Edits to a minibinder against a bacterial isochorismatase family protein

A proline at the start of a helix was the landmark of this site on the target, a bacterial isochorismatase family protein. Two arginines lay farther along the helix, and a strand and several loops completed the surface.

Target sequence: MLPARPEPVSITRERTALVLVDMQNAFASKGGMLDLAGIDISQAGTAVANAKVVADAAREAGIPIIYLVIGYPPDQSTAGGDDSPNPRKELALCLMRERPELKGTLLTYGTWDFQIVGALAPMDGDLVITKARYSGFAGTPLDAVLRSRGIRYLLMAGIASNVCVESTLRDAYFHEYWPIMIEDATMPAGPPEIQRATVYNVTTFFGWVSSAKEVAGALEDARRGTASPGSVPSPSASR

The starting binder, 81 residues long: MTDDEFNDKLADLLKKIEKKEGKKKVWRYASLFTFKEDDKGKYIIYFQPPQNEEQKKDQEEFIKYLKKEFGDDIEIVILKN

Predicted structure:
């Protein structure tokens, strides 16, 4: 049983994945795309540290970890053409168009900006899915992978809370998953009020909200529960 | 083909591959591509440029699976650079 708002969620290791959304230098590091755009990234270190706590617990519990990363090839062939709104809205594409000296450096395959931050480096056995849009479900094999493994519960951390995290979380809800936002392992792109709005939307309509400490504790409990010979405590007796 | 039909077939394919070749192979294949539907319902599958010989081999193997499963419903594009 995972403590959460608006209510606890019963999760099992076999049906749960950790999704780390866009934990890339572009969003989390000084000199990355968000920083260059003048967006406050001062909380990125805390979000990354809390995501690492959960990722470590997930690996110990045998929970699969899925990284989502947003980016484009150097020729931008996946970014969208004249009929796509993406070139007009995605901030790295806008910034490189406005500042030609940045061309080819932001959210582009092979660049530092595109790389996952060192503190969260993927390990053998982790899955990394590249996407070309904000939602992790848009044009990716995420849904197919989750369905093929019988995953129903998505523990979610990442950047930005109100953009890639929220859009992925809301799509997960529409695909009949149980998305669980790890509030303190996320950071908004925008003022602090935007974080509160995303948390409200998730709590009230699209999913559940927990913390890194609560998630790590629940994963540890799940790990120990299956170590008992041939028994799983009843829901009323085990918590 | 609808998005639900495409994702169902893709999920079924990944299950078959997991049974035959194991979980690690499925995850390596899933890391290689994105896709979009065109305005005629055909799916365009974009493969990232392979970073090494292992990825190149994985890409070639998975393309064979995709062509067998989806036939003319897909178009394969290998991204450059």

All structures and binding outcomes described here were computed, not measured.

The proline was target P141, and binder L10 and F33 both rested on it. The binder's first helix ran along target A144 to R149, its second helix met target D124 to L127, and its first strand lay beside target G139 and T140. Each mutant was made from the best design so far, the baseline, and compared with it. All edits were to the binder.

Mutant 1 was E18→K + F35→V. E18, in the first helix, grazed target S148 and R149, while F35, in the first strand, lay against target G139 and T140 and shared a backbone hydrogen bond with G139. Compared with the baseline, the pair was predicted to reduce affinity sharply. No reliable bound arrangement emerged, so there were no new contacts to inspect. A positive charge near target R149 or the loss of the aromatic ring could have been responsible.

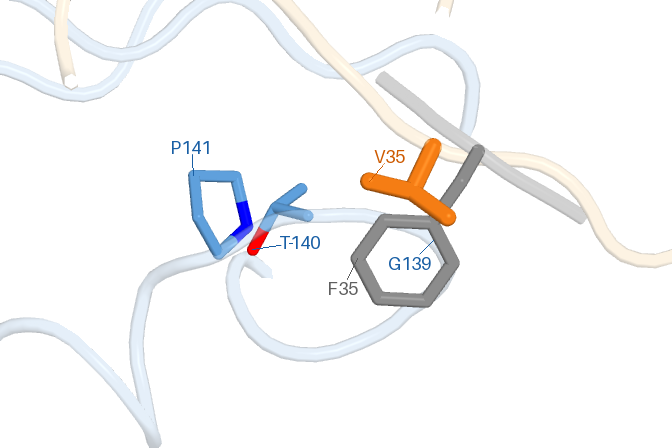
F35→V beside target G139, T140 and P141, with the old side chain in gray, the new one in orange and target residues in blue. These views use one predicted model apiece and draw its polar contacts as dashes; some don't hold up in repeat predictions, and the text doesn't count them.

Mutant 2 was K15→T + W27→Q. K15, in the first helix, leaned on target S148, and W27, in the second, spread across target P64, I66 and G125 to L127. In this variant, modelled recognition of the target was poorer. T15 hardly reached S148, and Q27 made only a hydrogen bond to the G125 backbone. That bond was probably a poor exchange for the broad indole surface, although the threonine may also have contributed.

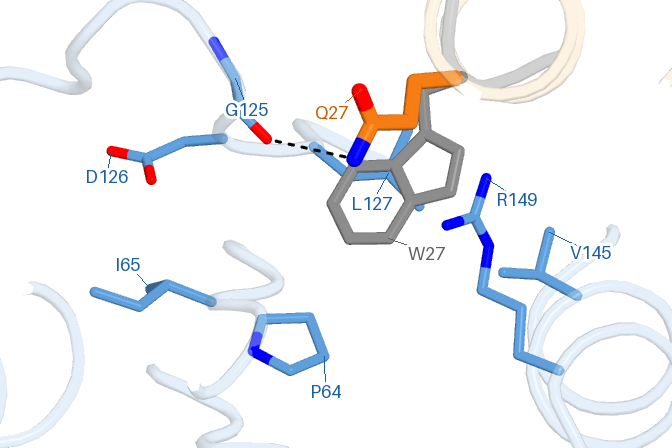
W27→Q among target P64, G125, D126, L127, V145 and R149.

Mutant 3 was N7→Q + A30→E. N7, in the first helix, brushed target D143, A144 and R147, and A30, in the second, just reached target L127, I129, P141 and V145. The binder ended up with worse predicted binding. Yet Q7 hydrogen-bonded to the backbone of target T140 and A144, and E30 formed a salt bridge with target R149. E30 also pressed against L127 and V145, and the cost of stripping water from a carboxylate in that greasy patch may have outweighed the new bonds.

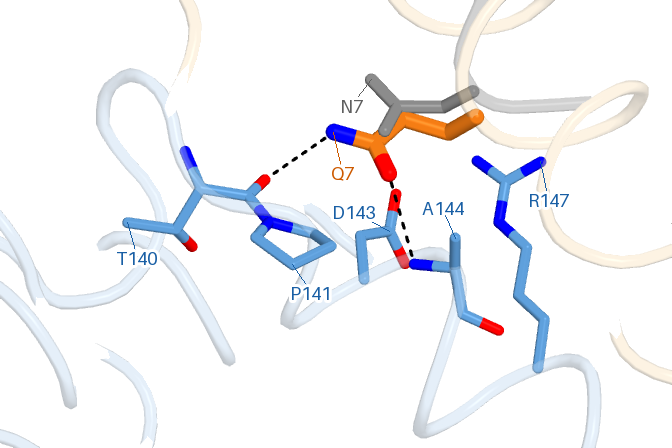
N7→Q with target T140, P141, D143, A144 and R147.

Mutant 4 was N7→A, which removed the amide that skimmed target D143, A144 and R147. It was expected to leave binding as it was, and was not kept. Alanine made the same glancing contacts, suggesting that the asparagine had contributed little.

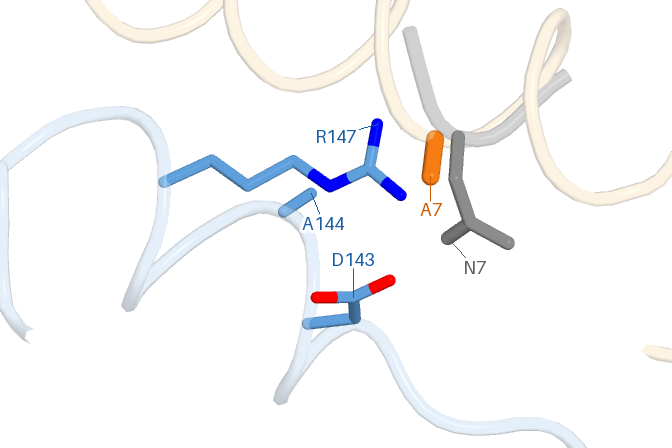
N7→A facing target D143, A144 and R147.

Mutant 5 was K15→Q, at the lysine resting on target S148. It was predicted to preserve affinity, and the baseline stood. Glutamine rested on the same serine, so the positive charge seemed dispensable.

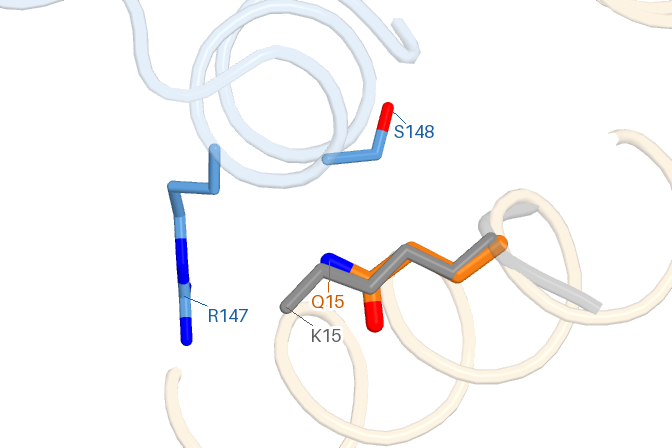
K15→Q near target R147 and S148.

Mutant 6 was D3→E + F33→W. D3, early in the first helix, had no stable partner on the target, and F33, in the first strand, sat on target P141. Computed recognition was better, and this became the baseline. W33 stayed on the proline, E3 lightly touched target F137, and binder T34 gained contact with target K131. Aromatic faces pair well with proline rings, so the larger indole was a plausible cause, but neither edit was tested alone.

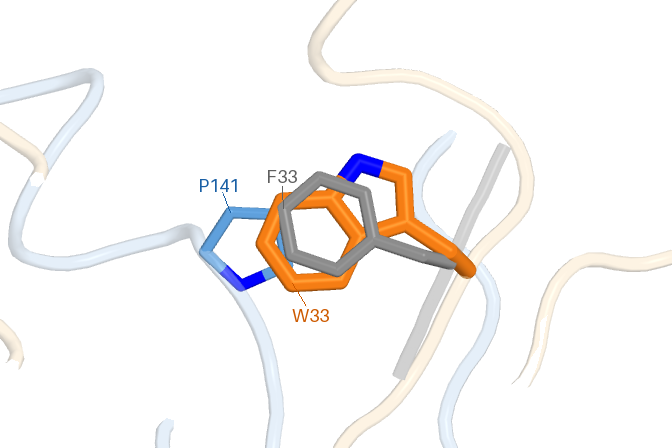
F33→W beside target P141.

Mutant 7 was Y46→E, in the second strand, where the tyrosine lay against target T78. The binder came out binding better in the prediction, and the edit was carried forward. E46 only grazed T78, while binder W27 and L79 lost contact with target I66 and P73, respectively. The contacts did not explain the gain.

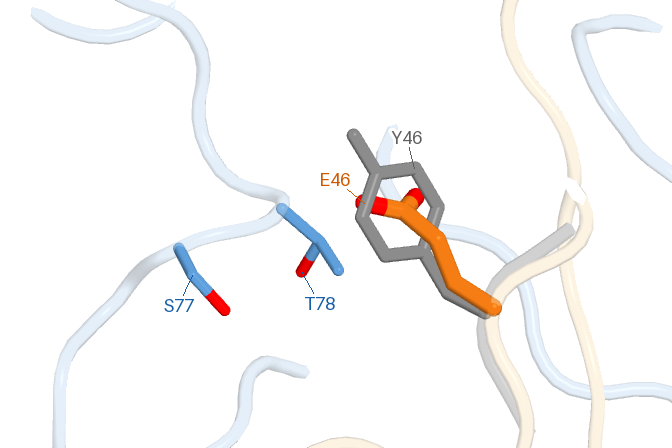
Y46→E near target S77 and T78.

Mutant 8 was S31→F, at a loop serine in faint contact with target L127 and V128. It was expected to weaken binding severely. The ring did settle against V128, so the contacts alone gave no reason for the drop. Perhaps this loop needed a small or polar residue to lie comfortably beside the target strand.

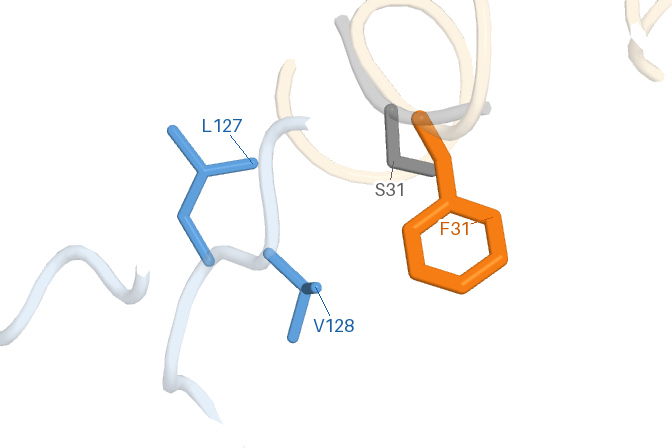
S31→F beside target L127 and V128.

Mutant 9 was D4→E, in the first helix, where the aspartate just reached target R147. Affinity was predicted to match the baseline's, and the edit was dropped. E4 found no lasting partner, which suggested that the original light contact mattered little.

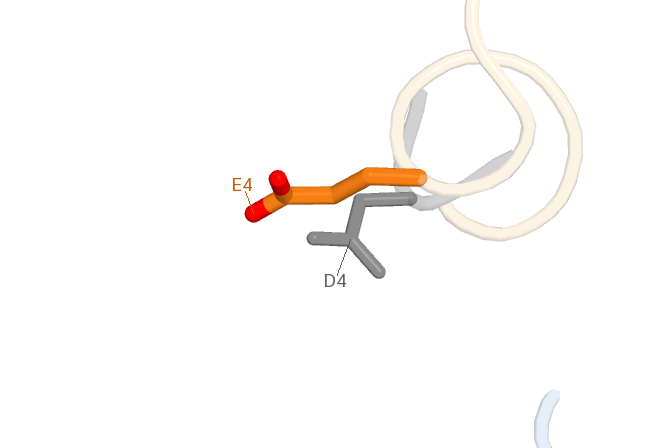
D4→E, with no target residue near enough to be drawn.

Mutant 10 was E18→D, shortening the acid that brushed target S148 and R149. Modelled recognition improved, and D18 joined the baseline. It formed a salt bridge with R149, while the bridge from binder K24 to target D124 disappeared. The shorter, less flexible side chain may have paired with the arginine at a smaller cost in lost motion.

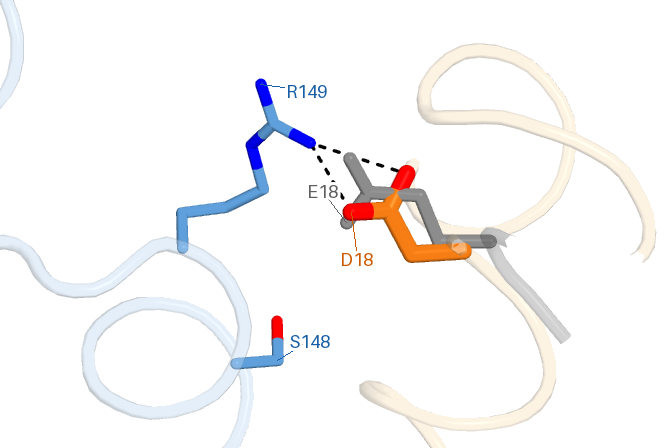
E18→D with target S148 and R149.

Mutant 11 was Q48→L, at a loop glutamine that lay against target Y109 and hydrogen-bonded to target T130. Predicted binding ended up worse. Leucine kept the tyrosine contact but had no polar group to offer T130, which was the likely cause. The return of the bridge between binder K24 and target D124 did not compensate.

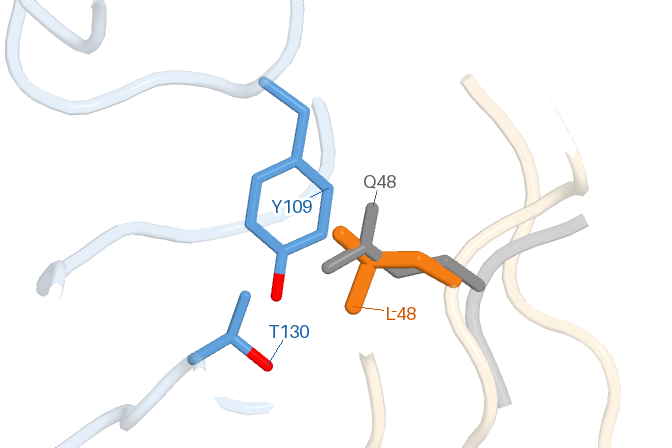
Q48→L with target Y109 and T130.

Mutant 12 was K24→A + F35→L. K24, in the second helix, now only skimmed target D124, and F35 still covered target G139 and T140. The pair was expected to weaken binding greatly. A24 had no stable contact, and L35 kept the backbone bond and packing at G139 but lost T140. Binder L10, D18 and T34 also lost their interactions with target P141, R149 and K131, respectively. Such scattered losses suggested that the phenyl ring helped seat the whole binder, though K24→A could not be excluded.

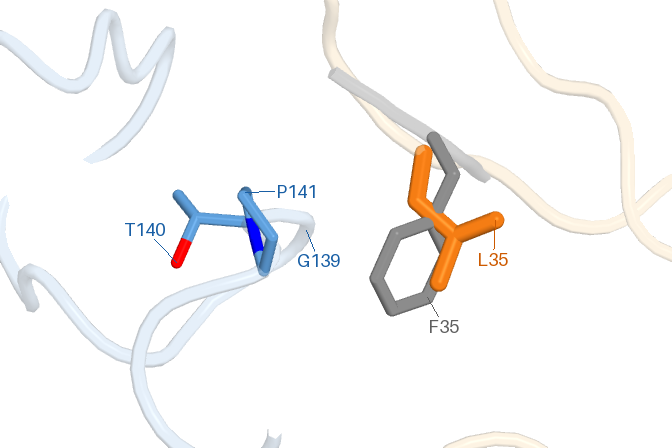
F35→L beside target G139, T140 and P141.

Mutant 13 was W33→L + F35→T, replacing the ring on target P141 and the ring on target G139 and T140. Against the baseline, it was predicted to reduce affinity steeply. L33 still touched the proline, but T35 retained only the backbone bond to G139. Binder D18 again lost its bridge to target R149, and binder Q48 switched its hydrogen bond from target T130 to Y109. The backbone bond apparently could not hold the strand well without aromatic bulk around it.

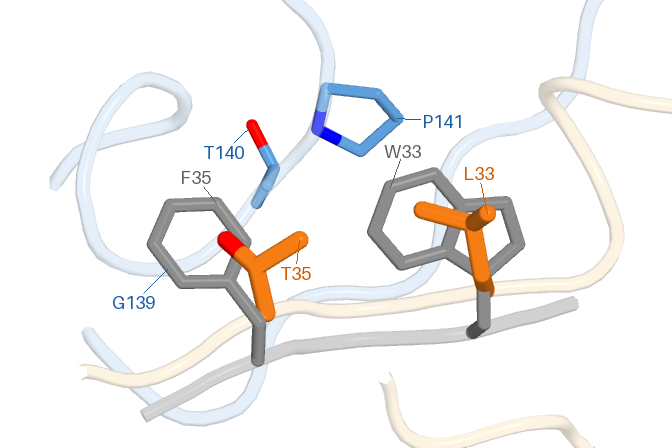
W33→L + F35→T with target G139, T140 and P141.

Mutant 14 was N7→Q + K23→V. N7 still brushed target D143, A144 and R147, and K23, in the second helix, lay against target R149. In this variant, computed recognition was better, and both edits entered the baseline. Q7 hydrogen-bonded to the backbone of target T140 and A144 and leaned on D143, while V23 kept the contact with R149. Binder D4 and K24 gained salt bridges to target R147 and D124, although D4 also came close to the like charge of D143. Valine plausibly relieved repulsion from R149, and glutamine had the reach that asparagine lacked. Q7 had made the same bonds in mutant 3, which cast suspicion on A30→E there without proving that Q7 helped here.

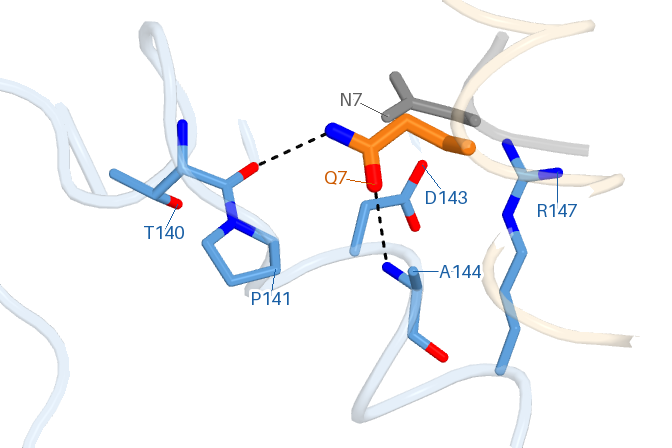
N7→Q among target T140, P141, D143, A144 and R147.

Mutant 15 was N81→M, at the binder's C-terminus, which grazed target P74. The binder was modelled as binding about as well as before, so N81 stayed. Methionine reached target Y109, but a contact from a presumably mobile chain end may have been worth little.

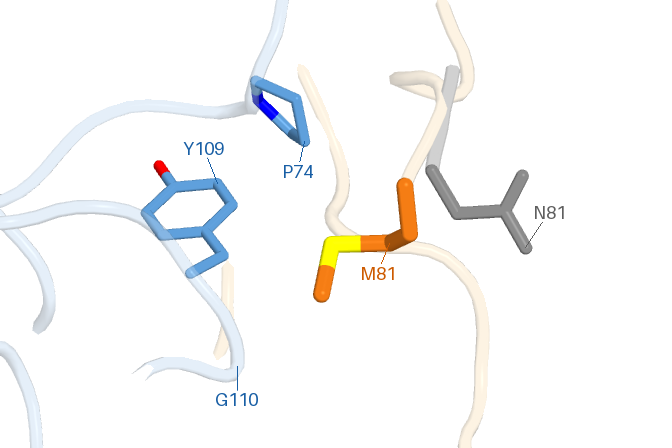
N81→M near target P74, Y109 and G110.

Mutant 16 was D4→M + F35→T. D4 now bridged to target R147 close to target D143, and F35 lay over target G139 and T140. The pair was expected to weaken binding drastically. M4 made no lasting contact. T35 kept the backbone bond and packing at G139 and even added a hydrogen bond there, but it lost T140. The missing ring was again the likely problem, possibly compounded by the lost salt bridge.

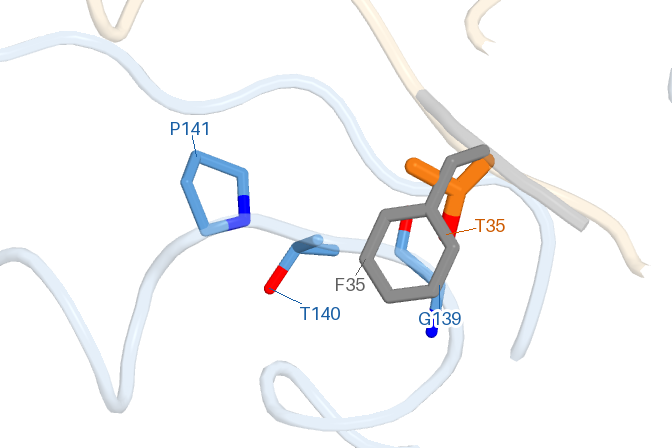
F35→T beside target G139, T140 and P141.

Mutant 17 was A11→R + D18→E. A11, in the first helix, nestled against target A144, R147 and S148, and D18 paired with target R149. The edits were predicted to reduce affinity relative to the baseline. R11 touched the same residues and E18 kept the salt bridge, but binder D4 lost its bridge to R147 and binder Q7 came away from target D143. A bulky cation beside R147 may have disturbed the fit between the helices. Glutamate had also been less favored than aspartate at position 18, so both edits could have played a part.

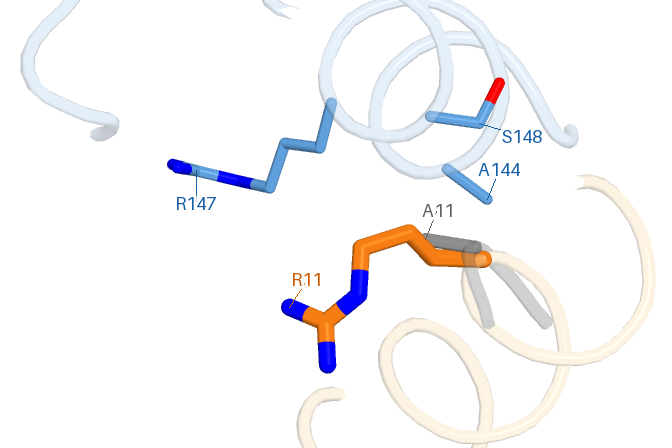
A11→R facing target A144, R147 and S148.

Mutant 18 was K80→R, in the binder's tail, where the lysine skimmed target P73, P74 and D75. It was expected to leave binding unchanged, and was not adopted. Arginine made the same faint contacts, as seemed natural for a swap that kept the charge at the rim of the interface.

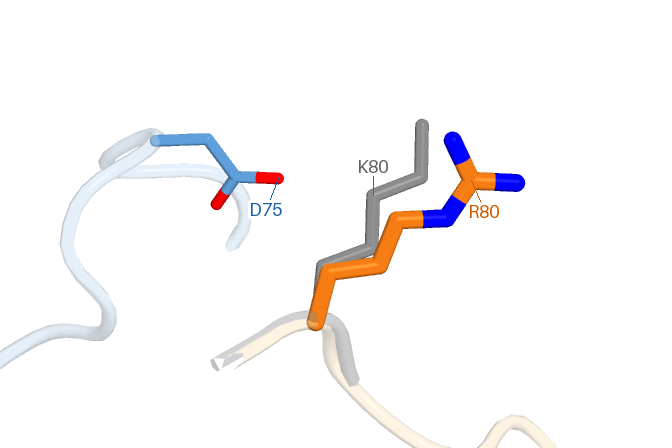
K80→R near target D75.

The best design overall was mutant 14, which carried D3→E + N7→Q + E18→D + K23→V + F33→W + Y46→E relative to the start. Its interface was modelled with confidence, and it was predicted to bind far better than the starting binder.

Final sequence: MTEDEFQDKLADLLKKIDKKEGVKKVWRYASLWTFKEDDKGKYIIEFQPPQNEEQKKDQEEFIKYLKKEFGDDIEIVILKN

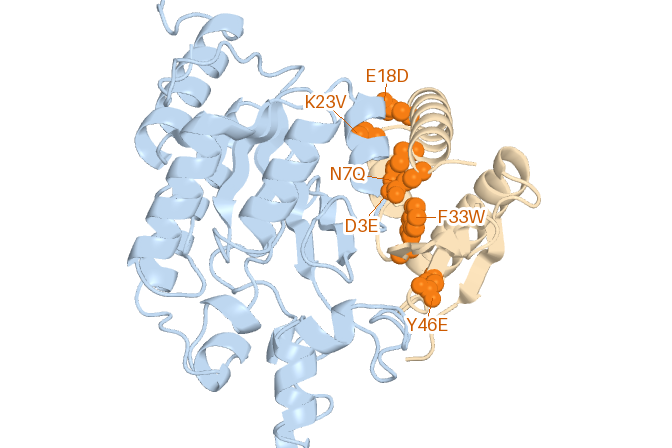
The whole final complex, with the target in pale blue, the binder in pale orange and the side chains that differ from the start as orange spheres.

Taken together, the predictions favored an aromatic core on the binder: F35 over target G139 and T140, W33 on target P141, and W27 across target G125 to L127. Every mutant that replaced F35 fared far worse, even when the backbone hydrogen bond survived, although each also carried another edit. Along the target helix, the favored binder kept small A11 and the untested, nonpolar L10 and L14, and offered acids to the arginines, with D4 and D8 at target R147 and D18 at target R149. Aspartate was preferred to glutamate at position 18, and glutamate to tyrosine at position 46. Binder Q48 supplied a hydrogen bond to target T130, while Q7 and an uncharged V23 were favored as a pair.

The predictions argued against shrinking the aromatic side chains, placing a large ring at binder position 31 or making position 48 nonpolar. From paired edits, they also cautioned against an acid at position 30 and a cation at 11 or 18. Positions 15, 80 and 81 tolerated the single edits tried. An added contact was no guarantee of better predicted binding, and the favored designs kept the aromatic core intact while suiting the length and charge of the surrounding side chains to the target.